Biochemist: What surface does the binder cover on this target, response regulator aspartate phosphatase H from Bacillus?

Structural biologist: A pair of helical stretches and the acidic loop between them, with some exposed leucines alongside. All structures and outcomes here are computed, and none is measured.

Biochemist: The target sequence, possibly a single domain, is MEKVLSSHVGLKINEWYYHIQRFNVPDAEAYKEEIKSMLDHMEENQDLLLYFSLMEFRHKLMLDYLNPLENGKERANFKELAMKIKRDQEKLTGLLVLLQFFLRHV

The starting antibody Fv is VH: EVQLVESGGGLVQPGGSLRLSCAASGFDIRYRRIHWVRQAPGKGLEWVASISVLIERIYYADSVKGRFTISADTSKNTAYLQMNSLRAEDTAVYYCARVISGNSGSNGFYLDYWGQGTLVTVSS VL: DIQMTQSPSSLSASVGDRVTITCRASQSISSGVAWYQQKPGKAPKLLIYSDSILQSGVPSRFSGSRSGTDFTLTISSLQPEDFATYYCQQFDYSTRSLTFGQGTKVEIK

This is the structural model for those sequences.
């Protein structure tokens, strides 16, 4: 089985974000699933899992904005997640920029 | 300061059930793959199951598929192994272990920290 | 399925000896191999990963290498604390499973 390169996964996450920003739910869902498969076919990479987690949070935010169901749904805690990520930061080059931007505009 | 602590082992009759816990500290199980590995008395290591919480990927050894269920509770930072329809050959010390992070492009999955193990004995 | 066959199954050696343990994969593998040390009554401890990279805190007398489907753990000068059972391990990307060798018990004369 061919190894998936971490740079390819990073580019796919960027494309996922592009569709999230445009509220393109079908493509955003497809990219999310493809990226999960790519992460399963590569070595353990904590930075990419962190980047995936940040984007999954944005994906959930997109869905909540489009369909704000309150009953039986636990709200995402953006600030708590961002603070956990910040405490666990060891080296998050591009991801640190996204996290700081996210915290500023939440 | 990384630690994994298994619990829930014990004596059970054939056909019985047990749930094992793997409490993690010093890291977040969302970002590290967890494996269960067992060792029958006087025998070698046998892989049982794995979970990658964040990407929702779960795998089982053929010998336990359909009988064992791996899961996690991220709020408790704990992985679980539900063992049903237990057999004498399931008697073993059960370890949980975490995969090393390969940020430098290492190729494979390696278990850098292991718990102390919990003994499961399946006997009449 | 990929099998990992260790040799020898056991060995006896004196303090200071050079000890070599071999693990052979049943077919070509693209992943690296890990080596674990297990002392009686204890959990396994990672020694080497990715064929040859020493885990932090592991003495430099341990080394690993790869030649084709043969993987080798070497202890350059055996110490009393190296009495243990050693296991190789690989990851099968097609089944997402780990496979361990059957183990090699090292006894000190």
């Amino acid at each position: 089985m061919e190894k998936v390169l971490s740079s390819h996964v990073g580019l796919k996450i960027n494309e996922w974000y592009y569709h999230i920003q445009r509220f393109n739910v079908p493509d955003a869902e497809a990219y999310k699933e493809e990226i999960k498969s790519m992460l399963d076919h590569m070595e353990e990479n904590q930075d990419l899992l962190l980047y995936f987690s940040l984007m999954e949070f944005r994906h959930k935010l997109m869905l909540d904005y489009l369909n704000p169901l309150e009953n039986g749904k636990e709200r995402a805690n953006f600030k708590e997640l961002a603070m956990k990520i910040k405490r666990d930061q060891e080296k998050l080059t591009g991801l640190l920029v996204l996290l700081q931007f996210f915290l500023r505009h939440v | 300061e990384v630690q994994l602590v298994e619990s829930g082992g014990g004596l059970v009759q054939p056909g019985g059930s047990l749930r094992l816990s793997c409490a993690a500290s010093g890291f977040d199980i969302r970002y590290r793959r967890i494996h269960w590995v067992r060792q029958a008395p006087g025998k070698g290591l046998e892989w049982v199951a794995s979970i990658s919480v964040l990407i929702e990927r779960i795998y089982y050894a053929d010998s336990v598929k359909g009988r064992f269920t791996i899961s996690a509770d991220t709020s408790k930072n704990t992985a679980y192994l539900q063992m049903n329809s237990l057999r004498a050959e399931d008697t073993a010390v059960y370890y949980c272990a975490r995969v090393i992070s390969g940020n430098s492009g290492s190729n494979g999955f390696y278990l850098d920290y292991w718990g102390q193990g919990t003994l499961v004995t399946v006997s009449s | 399925d990929i099998q990992m066959t260790q040799s020898p199954s056991s060995l006896s050696a004196s303090v200071g000896d050079r000890v070599t343990i071999t693990c052979r994969a049943s077919q070509s593998i693209s992943s690296g191999v890990a080596w674990y040390q297990q002392k009686p009554g204890k959990a396994p401890k990672l020694l080497i990963y990715s064929d040859s990279i020493l885990q932090s805190g592991v003495p430099s007398r341990f080394s690993g290498s790869r030649s084709g489907t043969d993987f080798t753990l070497t202890i350059s000068s055996l110490q009393p604390e190296d009495f243990a059972t050693y296991y190789c391990q690989q990851f099968d990307y097609s089944t997402r499973s780990l496979t361990f060798g059957q183990g090699t018990k090292v006894e000190i004369k």

Numbering is sequential along each chain. H: and L: mark the antibody's heavy and light chains, and unprefixed residues belong to the target. What does H:p.Tyr31Leu, in CDR-H1, do?

Structural biologist: The predicted effect is positive, and it is carried forward. The tyrosine lies against Leu49 and Leu50, while the leucine touches only Leu49 in this model. A compact aliphatic side chain may suit that hydrophobic patch, though the contacts alone don't explain the gain.

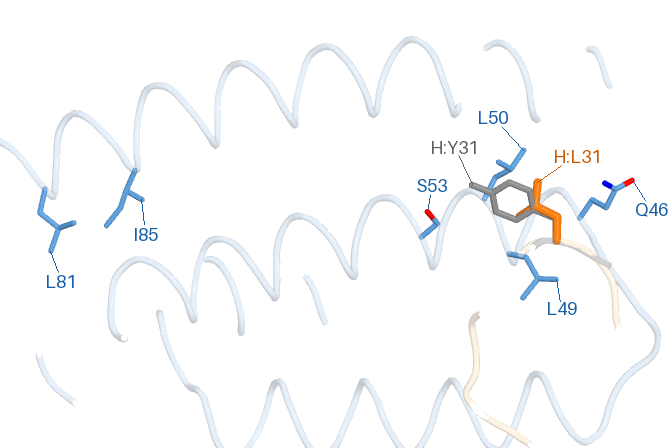
H:p.Tyr31Leu near Gln46, Leu49 and Leu50, with the old side chain gray, the new one orange and target residues blue. The close-ups each come from a single predicted structure, whose polar contacts are dashed; only those that persist from model to model count as bonds in the text.

Biochemist: And H:p.Arg57Ala + H:p.Ser106Gln, in CDR-H2 and CDR-H3?

Structural biologist: The pair is much less likely to bind, by the model, which cannot place the variant reliably. H:Arg57 otherwise forms salt bridges with Glu33 and Asp40, while H:Ser106 only grazes Glu43. Losing the charge is the likelier cause, but this round cannot separate the mutations.

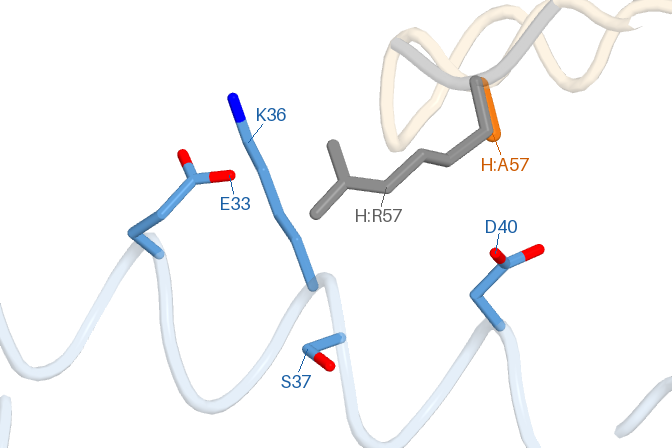
H:p.Arg57Ala laid onto the earlier pose, near Glu33, Lys36 and Asp40.

Biochemist: What about H:p.Arg57Glu alone?

Structural biologist: It underperforms badly in silico, again without a dependable pose. A carboxylate would face Glu33 and Asp40, presumably turning attraction into repulsion.

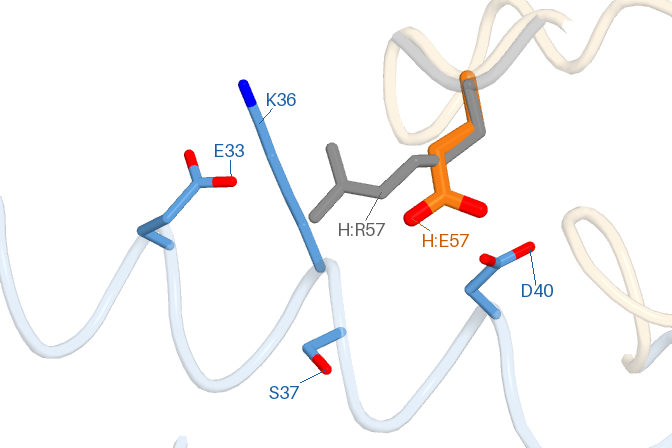
H:p.Arg57Glu laid onto the earlier pose, near Glu33 and Asp40.

Biochemist: How does H:p.Ser101Glu fare in CDR-H3?

Structural biologist: The modelled interface improves, making this the best design so far. Serine merely brushes Glu44 and Gln46. Glutamate rests against Asn45 and Gln46 and hydrogen-bonds to the Gln46 backbone, so its extra reach probably helps. H:Arg32 also gains contact with Glu44, although H:Leu54 leaves Phe52 and L:Arg96 loses its packing against His41.

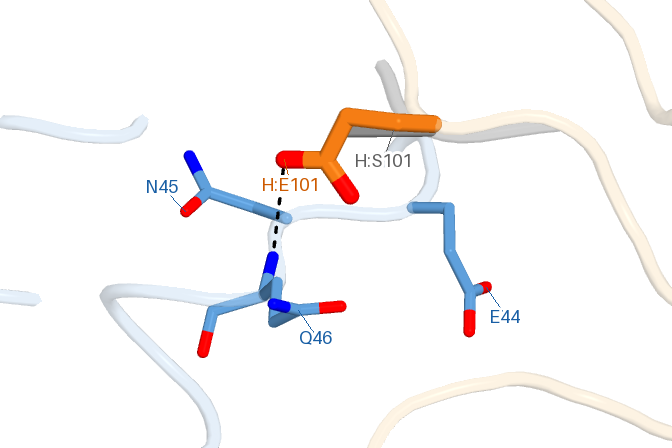
H:p.Ser101Glu beside Glu44, Asn45 and Gln46, with the old binder laid onto the new pose.

Biochemist: Back in CDR-H1, what follows from H:p.Arg33Leu?

Structural biologist: It is strongly disfavored by the calculation, and no reliable complex emerges. H:Arg33 forms salt bridges with Asp40 and Glu44 and hydrogen-bonds to the Leu39 backbone. A leucine side chain can do none of that, which likely explains the loss.

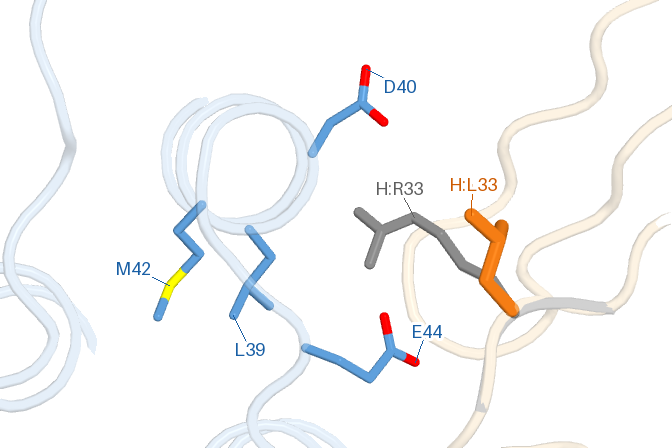
H:p.Arg33Leu laid onto the earlier pose, near Leu39, Asp40 and Glu44.

Biochemist: Suppose position 31 changes again, with H:p.Leu31Met?

Structural biologist: The predicted effect is negative, so leucine stays. In the best design so far it touches Gln46, Leu49 and Leu50. Methionine keeps both leucine contacts and makes a backbone hydrogen bond to Gln46, but H:Arg30 loses a salt bridge with Asp88 and H:Glu101 leaves Asn45. The longer, more flexible chain may unsettle its neighbors.

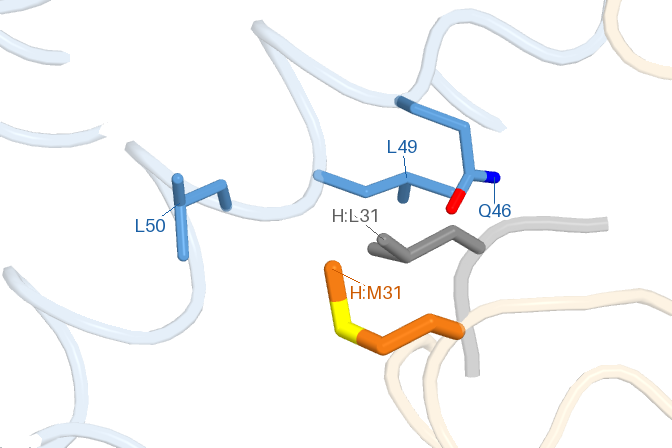
H:p.Leu31Met beside Gln46, Leu49 and Leu50.

Biochemist: And H:p.Ile55Arg, in CDR-H2?

Structural biologist: The modelled interface deteriorates sharply. Isoleucine nestles against Lys36, Leu39 and Asp40. Arginine keeps Leu39, reaches Leu49 and forms a salt bridge with Glu44, but H:Arg33 loses its bridge to Asp40 and L:Arg96 its hydrogen bond to the Asp40 backbone. H:Glu56 also ends up near the target's Glu56. The new charge pair seems to come at the expense of the network around Asp40.

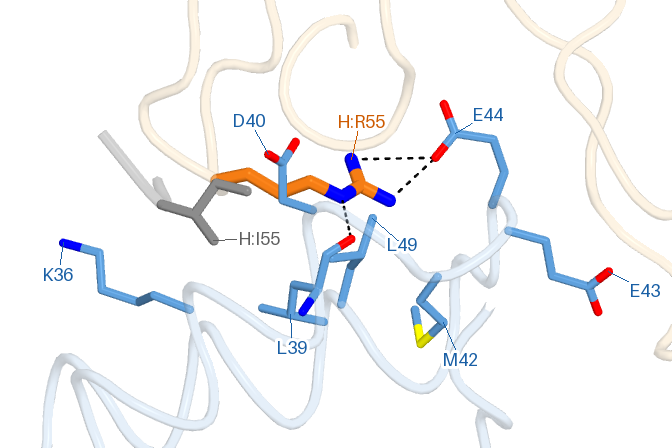
H:p.Ile55Arg among Lys36, Leu39, Asp40, Glu44 and Leu49.

Biochemist: What happens with H:p.Arg33Val?

Structural biologist: It is far less likely to bind, by the model, and its placement is uncertain. Like leucine, valine offers no charge to Asp40 or Glu44, suggesting that hydrophobic packing cannot replace this arginine.

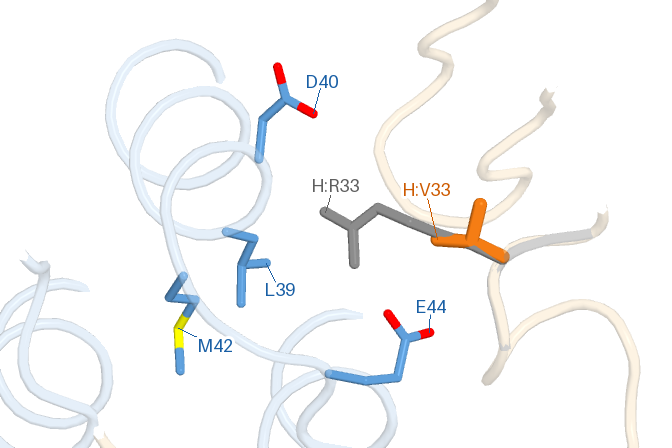
H:p.Arg33Val laid onto the earlier pose, near Asp40 and Glu44.

Biochemist: How about H:p.Ile55Leu?

Structural biologist: It underperforms in silico. Leucine retains Lys36 and Leu39 but trades Asp40 for Leu49, and the contacts of H:Arg30 with Asp88 and H:Glu101 with Asn45 disappear. Both replacements here give up Asp40, so isoleucine's particular shape appears to matter.

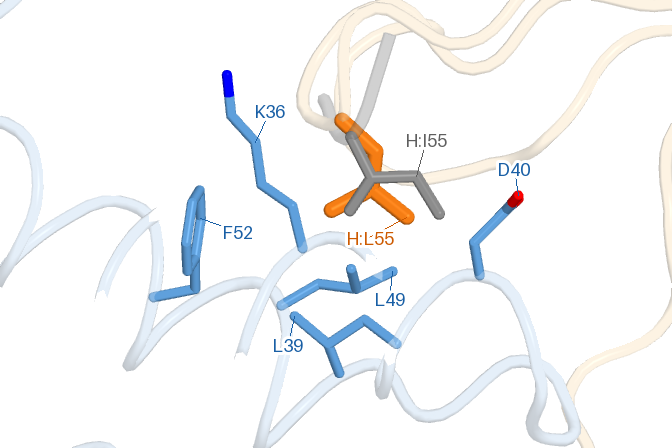
H:p.Ile55Leu near Lys36, Leu39, Asp40 and Leu49.

Biochemist: What of H:p.Phe109Val + L:p.Arg96Asn, in CDR-H3 and CDR-L3?

Structural biologist: The calculation heavily disfavors them. H:Phe109 only skims Met42 and Glu44, and valine makes no lasting contact. L:Arg96 holds Asp40 by a salt bridge and a hydrogen bond to its backbone, whereas asparagine hardly reaches it. That looks the larger loss, though this round alone cannot assign blame.

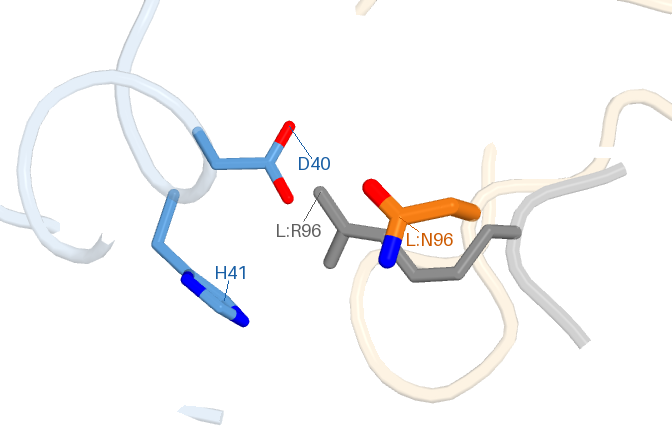
L:p.Arg96Asn beside Asp40 and His41.

Biochemist: And H:p.Gly102Ala + H:p.Ser106Asp, both in CDR-H3?

Structural biologist: The predicted effect is about neutral, and neither is kept. H:Gly102's backbone hydrogen bond with Glu44 goes, as do H:Ser106's hydrogen bonds with Glu43, and the aspartate puts a negative charge near Glu43. H:Asn107, however, gains contact with Met42 and a hydrogen bond to the Glu43 backbone, perhaps compensating.

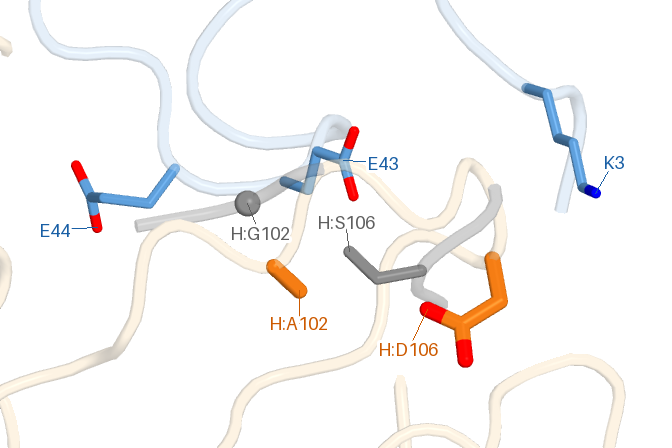
H:p.Gly102Ala + H:p.Ser106Asp near Lys3, Glu43 and Glu44.

Biochemist: What does L:p.Arg96Asn do by itself?

Structural biologist: The modelled interface deteriorates markedly, so this mutation is damaging even with H:Phe109 intact. The short, neutral asparagine again loses the hold on Asp40, and a new contact between L:Tyr93 and His41 evidently cannot make up for it.

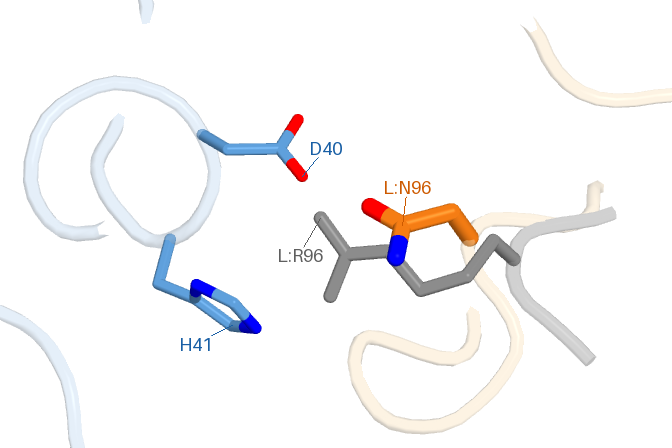
L:p.Arg96Asn as a single mutation, beside Asp40 and His41.

Biochemist: How does H:p.Ser104Gly + L:p.Tyr93Trp turn out, in CDR-H3 and CDR-L3?

Structural biologist: The pair outperforms the best design so far in silico, and both are carried forward. The serine only brushes Glu43, while glycine makes backbone hydrogen bonds to Lys3 and Glu43. The tyrosine has no consistent contact, while tryptophan lies against His41 and Met42. Backbone freedom and a broader ring could each help, but neither is tested alone.

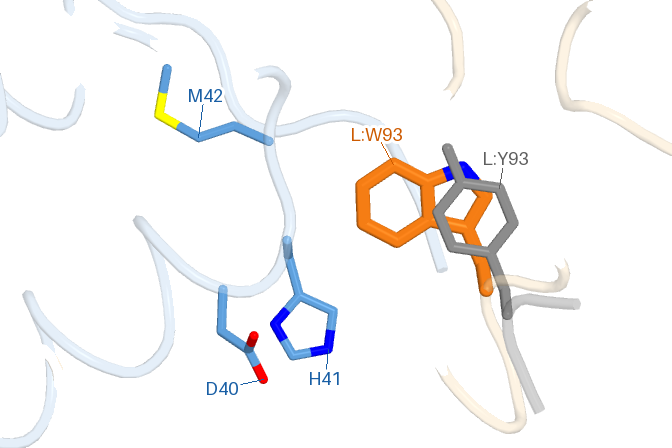
L:p.Tyr93Trp near Asp40, His41 and Met42.

Biochemist: And H:p.Ile100Met + H:p.Asn107Asp, in CDR-H3?

Structural biologist: They are disfavored by the calculation. Position 100 just grazes Glu44 either way, and position 107 loses a faint contact with Lys3. Such small changes don't explain the result.

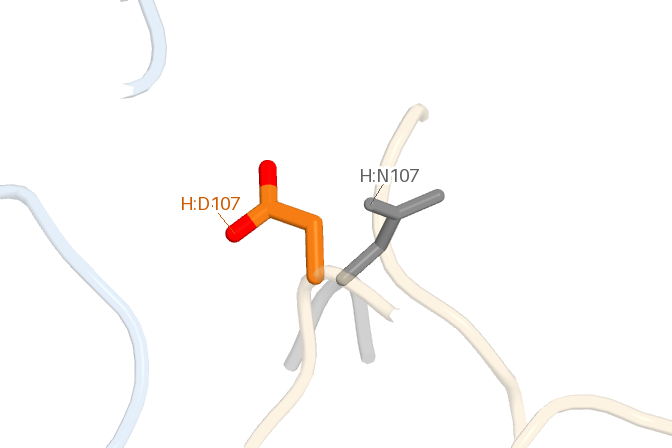
H:p.Asn107Asp, with the old binder laid onto the new pose and no target residue close enough to draw.

Biochemist: What is the outcome for H:p.Arg57Val?

Structural biologist: The predicted effect is strongly negative, with no trustworthy pose. Valine cannot replace the salt bridge to Asp40. Since a neutral side chain fares badly too, the earlier glutamate result probably reflects the missing arginine as well as any repulsion.

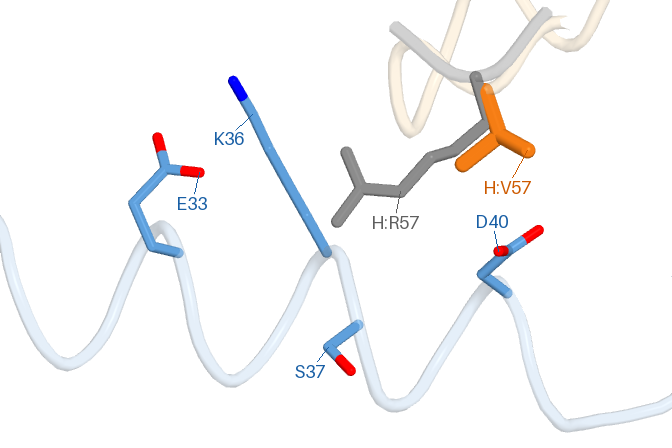
H:p.Arg57Val laid onto the earlier pose, near Glu33, Lys36 and Asp40.

Biochemist: Which design comes out best overall?

Structural biologist: The one carrying H:p.Tyr31Leu + H:p.Ser101Glu + H:p.Ser104Gly + L:p.Tyr93Trp. It far outperforms the start in silico, and its interface is predicted with confidence.

Its sequence is VH: EVQLVESGGGLVQPGGSLRLSCAASGFDIRLRRIHWVRQAPGKGLEWVASISVLIERIYYADSVKGRFTISADTSKNTAYLQMNSLRAEDTAVYYCARVIEGNGGSNGFYLDYWGQGTLVTVSS VL: DIQMTQSPSSLSASVGDRVTITCRASQSISSGVAWYQQKPGKAPKLLIYSDSILQSGVPSRFSGSRSGTDFTLTISSLQPEDFATYYCQQFDWSTRSLTFGQGTKVEIK

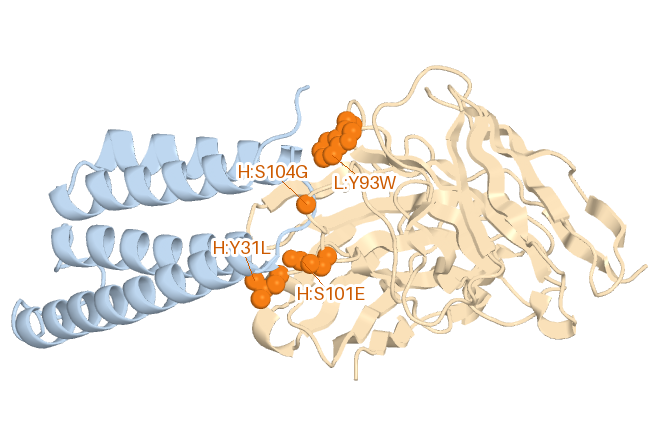
The whole final complex, with the target pale blue, the binder pale orange and side chains that differ from the start as orange spheres.

Biochemist: So what does this target want from a binder?

Structural biologist: The predictions favor arginines at H:33, H:57 and L:96, converging on Asp40, with H:Arg33 also bridging to Glu44. Around them, they favor isoleucine at H:55 against Lys36, Leu39 and Asp40, leucine at H:31 over Leu49 and Leu50, and glutamate at H:101 reaching Asn45 and Gln46. Glycine at H:104 and tryptophan at L:93 are favored together, engaging the loop from His41 to Glu43.

They argue against neutralizing any of those arginines, reversing the charge at H:57, or putting tyrosine or methionine at H:31. Nor does an acidic target welcome positive charge everywhere: arginine at H:55 gains a salt bridge, yet is predicted to disrupt the contacts with Asp40 that appear to anchor the interface.